The target was a bacterial PqqD family protein.

Target sequence: MAKENIYRKKDEIVARKIADETILVPIRGKLADMQRIFSLNPVADFIWTQLEKETPVEKILSLMIDEFDVEEKKAEEDLLELIDDFLTENLIEKVA

Starting nanobody, numbered sequentially along the chain: EVQLVESGGGLVQAGGSLRLSCVASGINILVGLRAWYRQPPGNERDWVATINPLFTDYADSVKGRFTVSRDNAKNTLYLQMNSLEPEDTATYYCWDYLKNIWGQGTLVTVSS

Folding the sequences together gives this model.
């Protein structure tokens, strides 16, 4: 996955803050997709916010390292895994 | 990688209680739907309860007796089983929607 790639959240994904968690709810019309409701930990929430801004993946990685004081290799592994999970669950899309 | 391990099964008298645990290994950055299923001896695997960040749901046969809950800090899913009946005898499994994985199961035997 190229680090200059840009992803954005899909329009039908609603984010809500509940009990210090961000919850992603896919909506189609008035119907929530109950099988694809997800909770984001603080790191995932930070990444989700950058995706709303269409921040390139390589920039997101540097922001993660600064924000969480985490080792670069672990930050990269977590970021790429999370992007893959978001794509697999159709929560984000690549910007053409 | 995520692995699921169930525990807490055993032999209990009818009317008794047990609490099952399902521990997810690894660091969960994205947490979605999880469920409990059970397989009675010689029968198919049946849905018991579902939990996601917003709701819980239960099979009619266990409503009011079973409660599913989660502890995100411990990456653990619980099933509290009260007023147990012999027909609750089964191997209980947890399932994670996102990774589509199952645990190995924990056996619950309810004696009459």
């Amino acid at each position: 996955m190229a680090k200059e790639n840009i992803y954005r959240k899909k329009d039908e994904i609603v984010a809500r803050k509940i009990a210090d968690e961000t919850i992603l709810v896919p909506i189609r019309g008035k119907l929530a997709d109950m099988q694809r409701i997800f909770s984001l930990n603080p790191v995932a929430d930070f990444i989700w916010t950058q995706l709303e801004k269409e921040t390139p993946v390589e920039k997101i990685l540097s922001l993660m390292i600064d924000e969480f004081d985490v080792e670069e290799k672990k930050a990269e592994e977590d970021l790429l895994e999370l992007i893959d999970d978001f794509l697999t669950e159709n929560l984000i899309e690549k910007v053409a | 990688e995520v692995q699921l391990v169930e525990s807490g099964g055993g032999l209990v008298q009818a009317g008794g209680s047990l609490r099952l645990s399902c521990v997810a290994s690894g660091i969960n950055i994205l947490v979605g739907l999880r469920a409990w299923y059970r397989q009675p001896p010689g029968n198919e695997r049946d849905w018991v309860a579902t939990i996601n960040p917003l709701f819980t749901d239960y099979a009619d046969s266990v409503k009011g007796r079973f409660t599913v809950s989660r502890d995100n800090a411990k990456n653990t899913l619980y099933l509290q089983m009260n007023s147990l009946e012999p027909e609750d005898t089964a191997t209980y499994y947890c399932w994670d929607y996102l990774k589509n994985i199952w645990g190995q199961g924990t056996l619950v035997t309810v004696s009459s």

Every structure and outcome here was computed, not measured, with each effect judged by comparing predicted interfaces.

The first mutant changed the binder's leucine 33 to proline, tyrosine 97 to glycine and leucine 98 to phenylalanine. Leu33 in CDR1 and Tyr97 in CDR3 had only grazed the target, while Leu98 lay against target Glu89. These edits were expected to weaken the complex greatly relative to the starting design. No reliable binding arrangement emerged, and the loss could not be assigned to one edit.

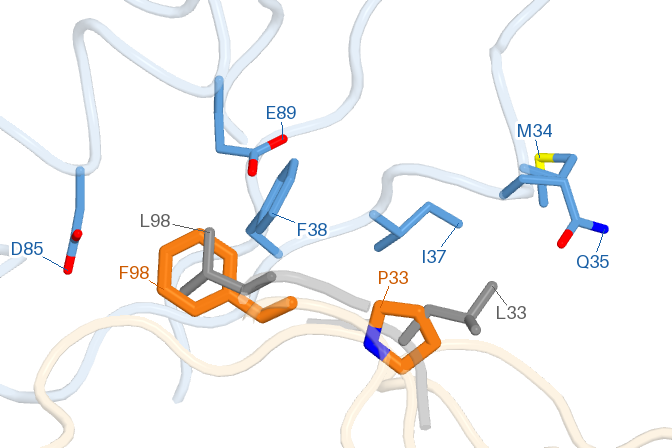
Leucine 98 to phenylalanine and leucine 33 to proline near target Gln35, Phe38 and Glu89, with old side chains gray, new ones orange and target residues blue. Each close-up shows one of several predicted models, with close polar atoms joined by dashes; the text counts only contacts that most of the models share.

The next mutant changed only tyrosine 97 to serine, removing a ring that brushed target Gln35, Arg36 and Glu89. With this edit applied, predicted binding was reduced. Ser97 made no lasting contact, so the ring may have contributed through those light touches or by supporting CDR3.

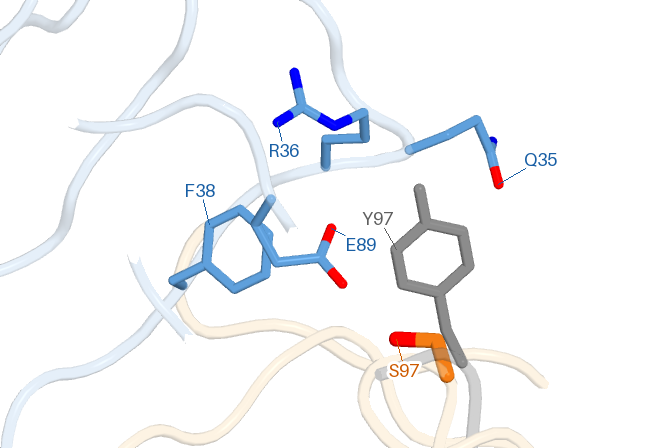
Tyrosine 97 to serine near target Gln35, Arg36 and Glu89.

In CDR1, glycine 26 to threonine added a side chain where there had been no consistent target contact. When this was modeled, the complex was stabilized, and the mutant became the best design so far. Thr26 hydrogen-bonded to target Asp78, and the backbone of binder Glu1, Val2 and Ser25 gained bonds to target Glu81 and Lys74. Securing the loop against this helix apparently outweighed the hydrogen bonds lost by binder Asn52 and Asn72.

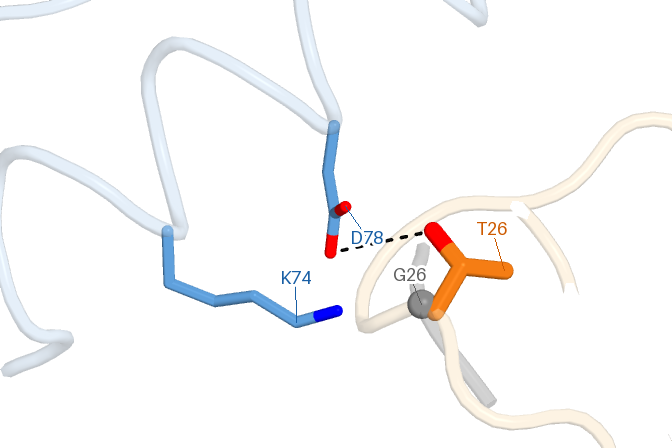
Glycine 26 to threonine near target Lys74 and Asp78, with the old binder laid onto the new pose.

Next came isoleucine 27 to leucine. Ile27 had nestled among target Met64, Val70, Ala75 and Asp78, its backbone bonded to Asn41 and Asp78. The edit had a neutral influence on predicted binding and was not kept. Leu27 preserved these contacts and added target Lys74, suggesting that this largely hydrophobic site accepted either isomer.

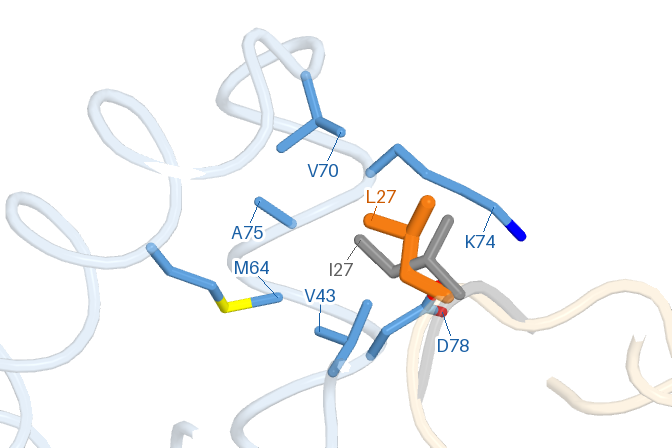
Isoleucine 27 to leucine among target Met64, Val70, Lys74 and Ala75.

Isoleucine 27 to leucine was then paired with valine 31 to tyrosine, at a CDR1 position whose backbone bonded to that of target Ser39. This binder was a weaker predicted hit than the best design so far. Tyr31 kept the bond and leaned on Ser39, while binder Val2 lost its bond to target Glu81. Since Leu27 alone had been neutral, the cost probably came from tyrosine in this particular setting.

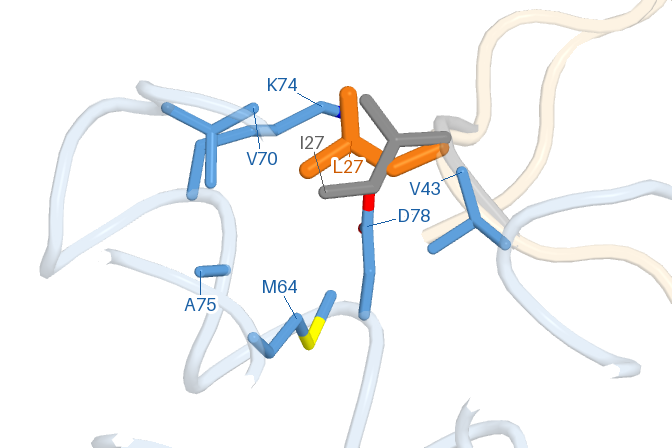
Isoleucine 27 to leucine near target Val43, Met64 and Val70.

Leucine 98 to glutamate replaced a CDR3 side chain that rested on target Phe38 and Glu89. The edit was expected to weaken the complex severely, and no dependable pose was found. It likely gave up hydrophobic contact with the ring while placing one negative charge beside another.

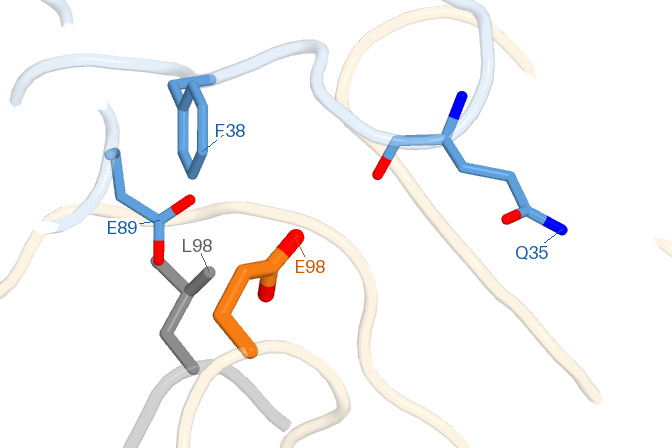
Leucine 98 to glutamate near target Phe38 and Glu89.

Leucine 30 to glutamine altered a CDR1 residue surrounded by target Phe38, Leu40, Asp85, Phe86 and Leu91. With it applied, predicted binding fell sharply, and the binder could not be placed with confidence. A polar amide probably suited this greasy pocket poorly, because burying it sacrifices hydrogen bonds to water.

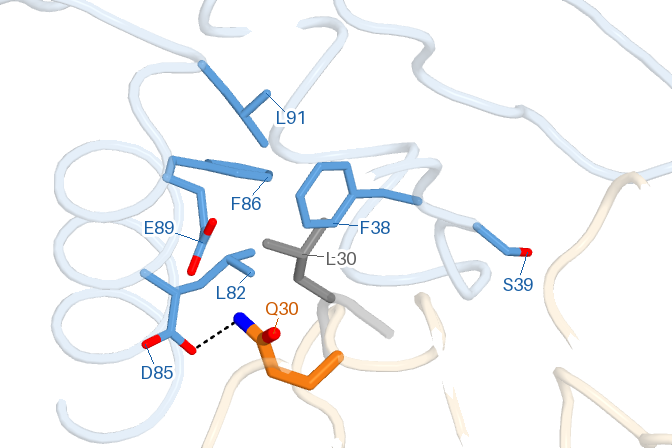
Leucine 30 to glutamine near target Phe38, Phe86 and Leu91.

Another mutant combined asparagine 28 to glycine with valine 31 to tyrosine. Asn28 had pressed against target Val43, Ala44, Ile47, Asp78 and Leu82, and Val31 had paired with Ser39. When the edits were modeled, the complex was essentially unaffected, and they were set aside. Gly28 made only faint contact and Tyr31 kept its backbone bond. Binder Asn72 gained bonds to target Glu21 and Ser39, perhaps offsetting those lost at Asp78 and Glu81.

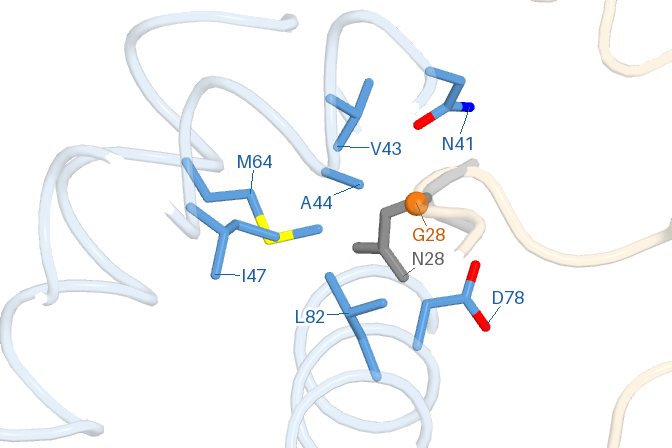
Asparagine 28 to glycine near target Val43, Ala44 and Leu82.

Leucine 30 to arginine returned to the pocket lined by target Phe38, Phe86 and Leu91. The edit strongly disfavored predicted binding and left no credible pose. Although target Asp85 lay nearby, a long charged side chain seemed no better suited to these nonpolar walls than glutamine.

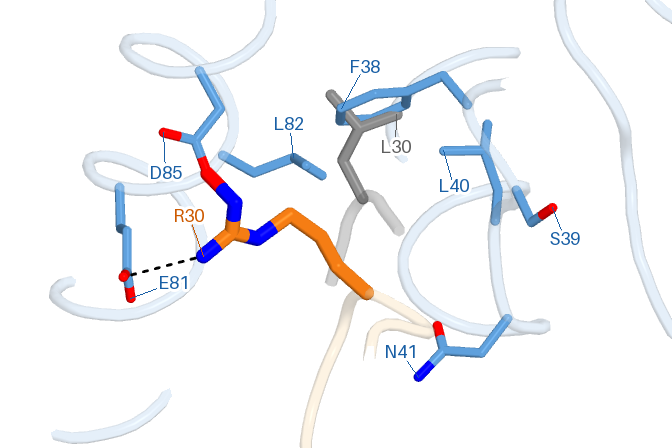
Leucine 30 to arginine near target Phe38, Leu40 and Asp85.

Three adjacent edits followed: isoleucine 27 to leucine, asparagine 28 to glycine and isoleucine 29 to lysine. The old residues had contacted the target around Met64, Ala44 and Asn41, respectively. This binder was a stronger predicted hit and became the best design so far. Leu27 and Lys29 retained the backbone bonds, Gly28 sat lightly on the target, and binder Asn52 regained its bond to target Met34. Glycine may have eased the loop's fit, and lysine may have complemented the acidic helix nearby, but neither was tested alone.

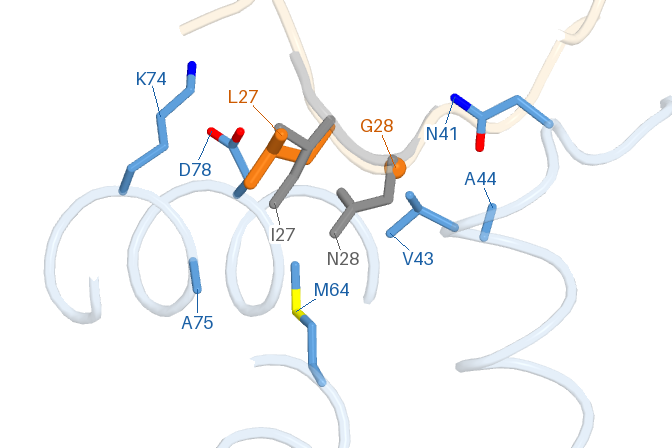
Isoleucine 27 to leucine and asparagine 28 to glycine near target Asn41, Ala44 and Met64.

The next mutant carried leucine 30 to glycine, glycine 32 to leucine and, in CDR2, phenylalanine 55 to leucine. Leu30 had filled its pocket, Gly32 had skimmed target Ile37 and Phe38, and Phe55 had covered Met34 and Ile37. The edits were expected to weaken the complex greatly. Leu32 reached target Arg36, Phe38 and Glu89, but Gly30 left the pocket nearly empty and Leu55 lost steady contact. The vacated pocket was a plausible cause, though not an isolated one.

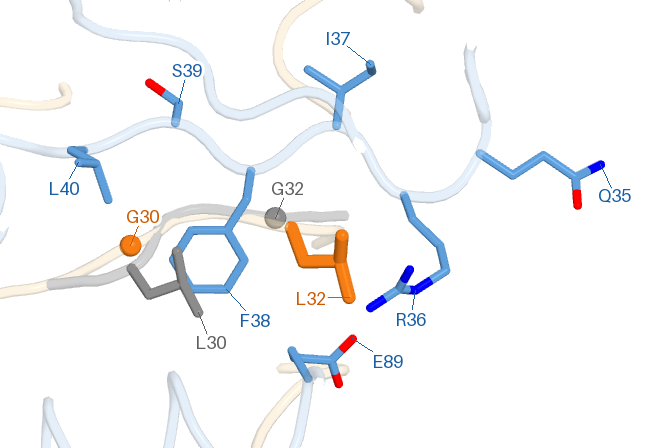
Leucine 30 to glycine and glycine 32 to leucine near target Arg36, Phe38 and Glu89.

Leucine 30 to methionine, in the same pocket, was tried with proline 53 to arginine. Pro53 in CDR2 had lain across target Ile37, Phe38 and Ser39. With both applied, predicted binding was much reduced. Met30 kept the pocket contacts, while Arg53 left proline's patch to touch target Ile23 and form a salt bridge with Glu21. That bridge may have been a poor trade for proline's compact fit, although methionine's flexibility could also have cost something.

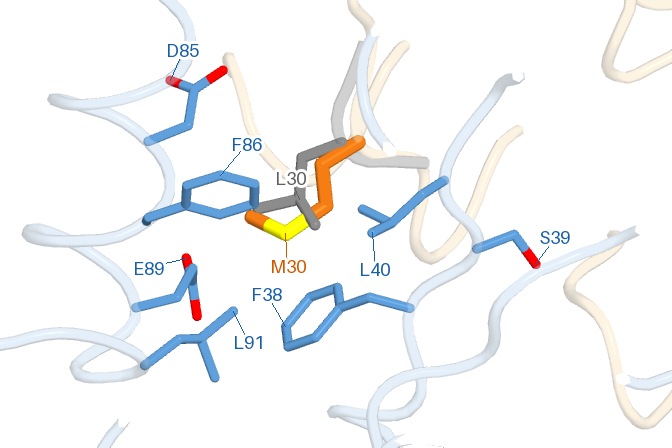
Leucine 30 to methionine among target Phe38, Leu40, Phe86 and Leu91.

Leucine 27 to threonine, glycine 28 to alanine and leucine 30 to isoleucine came together. Both leucines had occupied hydrophobic sites, while Gly28 grazed target Val43 and Ala44. When these edits were modeled, the complex was heavily destabilized and had no trustworthy pose. A smaller, polar residue at 27, crowding at 28 or altered branching at 30 could each have contributed.

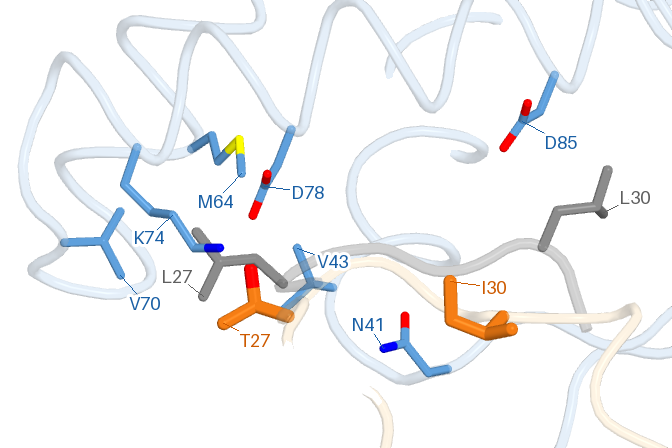
Leucine 30 to isoleucine and leucine 27 to threonine near target Met64, Val70 and Asp85, with the mutant laid onto the earlier pose.

Valine 31 to proline changed the residue that touched target Ser39 and paired with its backbone. The edit strongly disfavored predicted binding, and no convincing arrangement remained. Proline lacks a backbone amide hydrogen and restricts the chain's shape, so it probably disrupted that pairing.

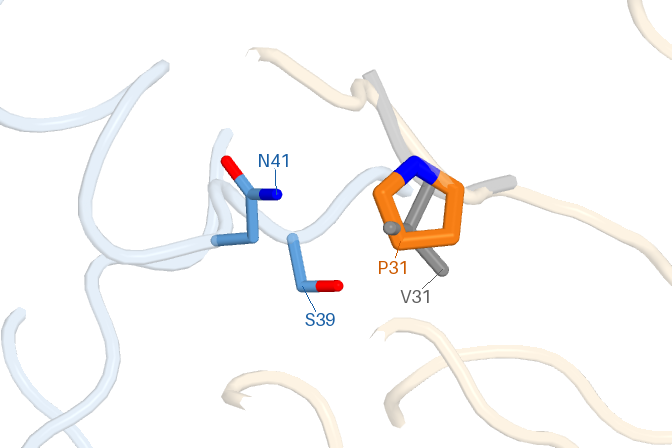
Valine 31 to proline near target Ser39 and Asn41.

Valine 31 to tyrosine, again opposite target Ser39, was combined with leucine 33 to proline, where leucine had only brushed target Gln35. The result was a stronger predicted hit and became the best design so far. Tyr31 kept the backbone bond and Pro33 made no steady contact. Elsewhere, binder Pro53 regained target Ile23 and Asn72 bonded to Ser39, while other contacts were lost. Tyrosine had not helped in earlier combinations, so the gain may have reflected a stiffer loop or the new neighbors. The contacts did not settle this.

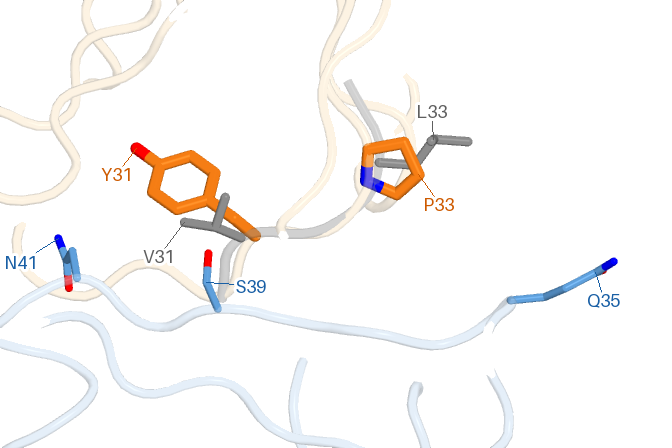
Valine 31 to tyrosine and leucine 33 to proline near target Gln35, Ser39 and Asn41.

Glycine 28 to glutamine and glycine 32 to serine were tested with leucine 54 to phenylalanine in CDR2. Both glycines had made only light contact, and Leu54 had rested on target Ile37. The edits were expected to weaken the complex markedly. Ser32 met target Phe38 and Phe54 added Met34, but the binder shifted, and its Leu27 lost contact with target Met64 and a bond to Asn41. Added bulk, possibly at 28, may have displaced the loop.

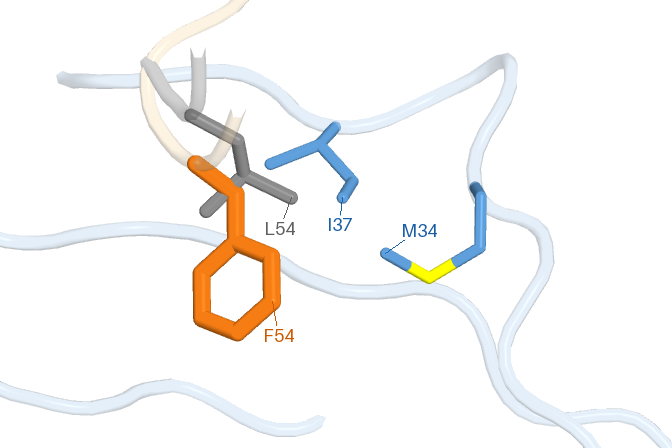
Leucine 54 to phenylalanine near target Met34 and Ile37.

Lysine 29 to aspartate reversed the charge of a residue that held target Asn41 through backbone bonds. With this edit applied, predicted binding dropped steeply. Asp29 kept those bonds, but binder Asn72 lost its bonds to target Glu21 and Ser39. Since both isoleucine and lysine had been accommodated here, repulsion from acidic target residues such as Asp78 was a reasonable explanation.

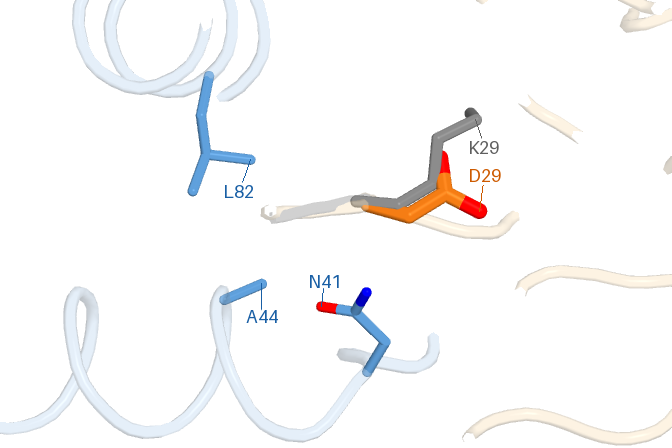
Lysine 29 to aspartate near target Asn41, Ala44 and Leu82.

Threonine 26 to histidine accompanied leucine 27 to methionine. Thr26 by now simply rested on target Asp78, and Leu27 sat among Met64, Val70 and Ala75. When the pair was modeled, the complex was greatly destabilized. His26 bonded to target Asp78 and Glu81, while Met27 gained Val43 but no longer packed against Ala75 or Asp78. The contacts did not readily explain so large a loss, though a poorer fit at 27 was possible.

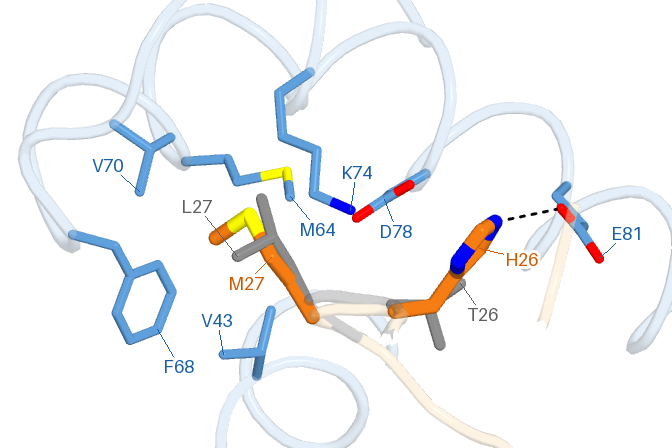
Leucine 27 to methionine and threonine 26 to histidine near target Met64, Val70, Asp78 and Glu81.

Another mutant changed threonine 26 to isoleucine, glycine 28 to alanine and arginine 34 to tyrosine. Thr26 had lain on target Asp78, Gly28 had skimmed Val43, Ala44 and Leu82, and Arg34 in CDR1 had grazed Ser39. Together the edits strongly disfavored predicted binding. Ile26 met target Asp78 and Glu81, Ala28 pressed more firmly on glycine's neighbors, and Tyr34 had no lasting contact. A hydrophobic residue against two acids, or crowding at 28, may have been responsible.

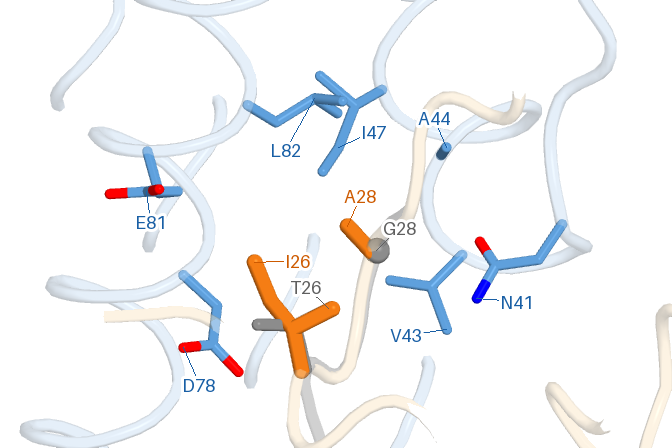
Glycine 28 to alanine and threonine 26 to isoleucine near target Ala44, Asp78, Glu81 and Leu82.

The best design overall was predicted to bind far better than the start, with a confidently modeled interface. It carried Thr26, Leu27, Gly28, Lys29, Tyr31 and Pro33, all in CDR1.

Final sequence: EVQLVESGGGLVQAGGSLRLSCVASTLGKLYGPRAWYRQPPGNERDWVATINPLFTDYADSVKGRFTVSRDNAKNTLYLQMNSLEPEDTATYYCWDYLKNIWGQGTLVTVSS

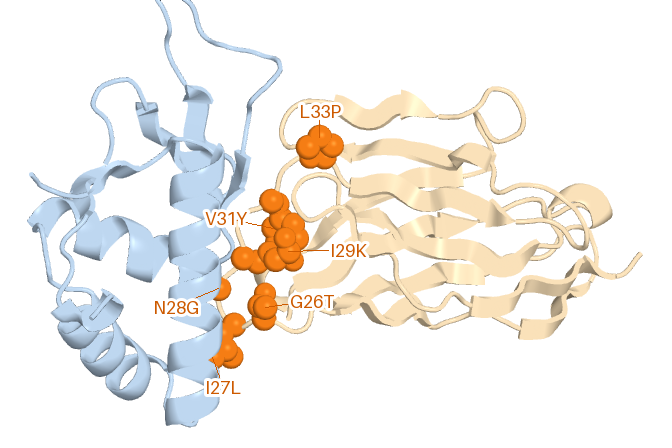
The whole final complex, with the target pale blue, the binder pale orange and side chains that differ from the start as orange spheres.

The predictions favored a binder whose CDR1 carried the interface through two hydrophobic anchors: leucine or isoleucine at 27, against target Met64 and Val70, and leucine at 30, among Phe38, Phe86 and Leu91. Backbone bonds from binder positions 27, 29 and 31 to target Asp78, Asn41 and Ser39 accompanied them. Threonine at 26 helped on its own, whereas Gly28, Lys29, Tyr31 and Pro33 were supported only in combinations.

Around that loop, the favored design kept Pro53 and Leu54 on target Ile37, Leu98 on Phe38, and the ring of Tyr97. Salt bridges joined binder Arg70 to target Glu21 and binder Lys99 to Glu81 and Asp85. The predictions argued against polar or charged residues at 30, acids at 29 or 98, and proline at 31. Mutants that enlarged Gly28 also fared badly, though always alongside other edits, and extra contacts did not reliably improve predicted binding.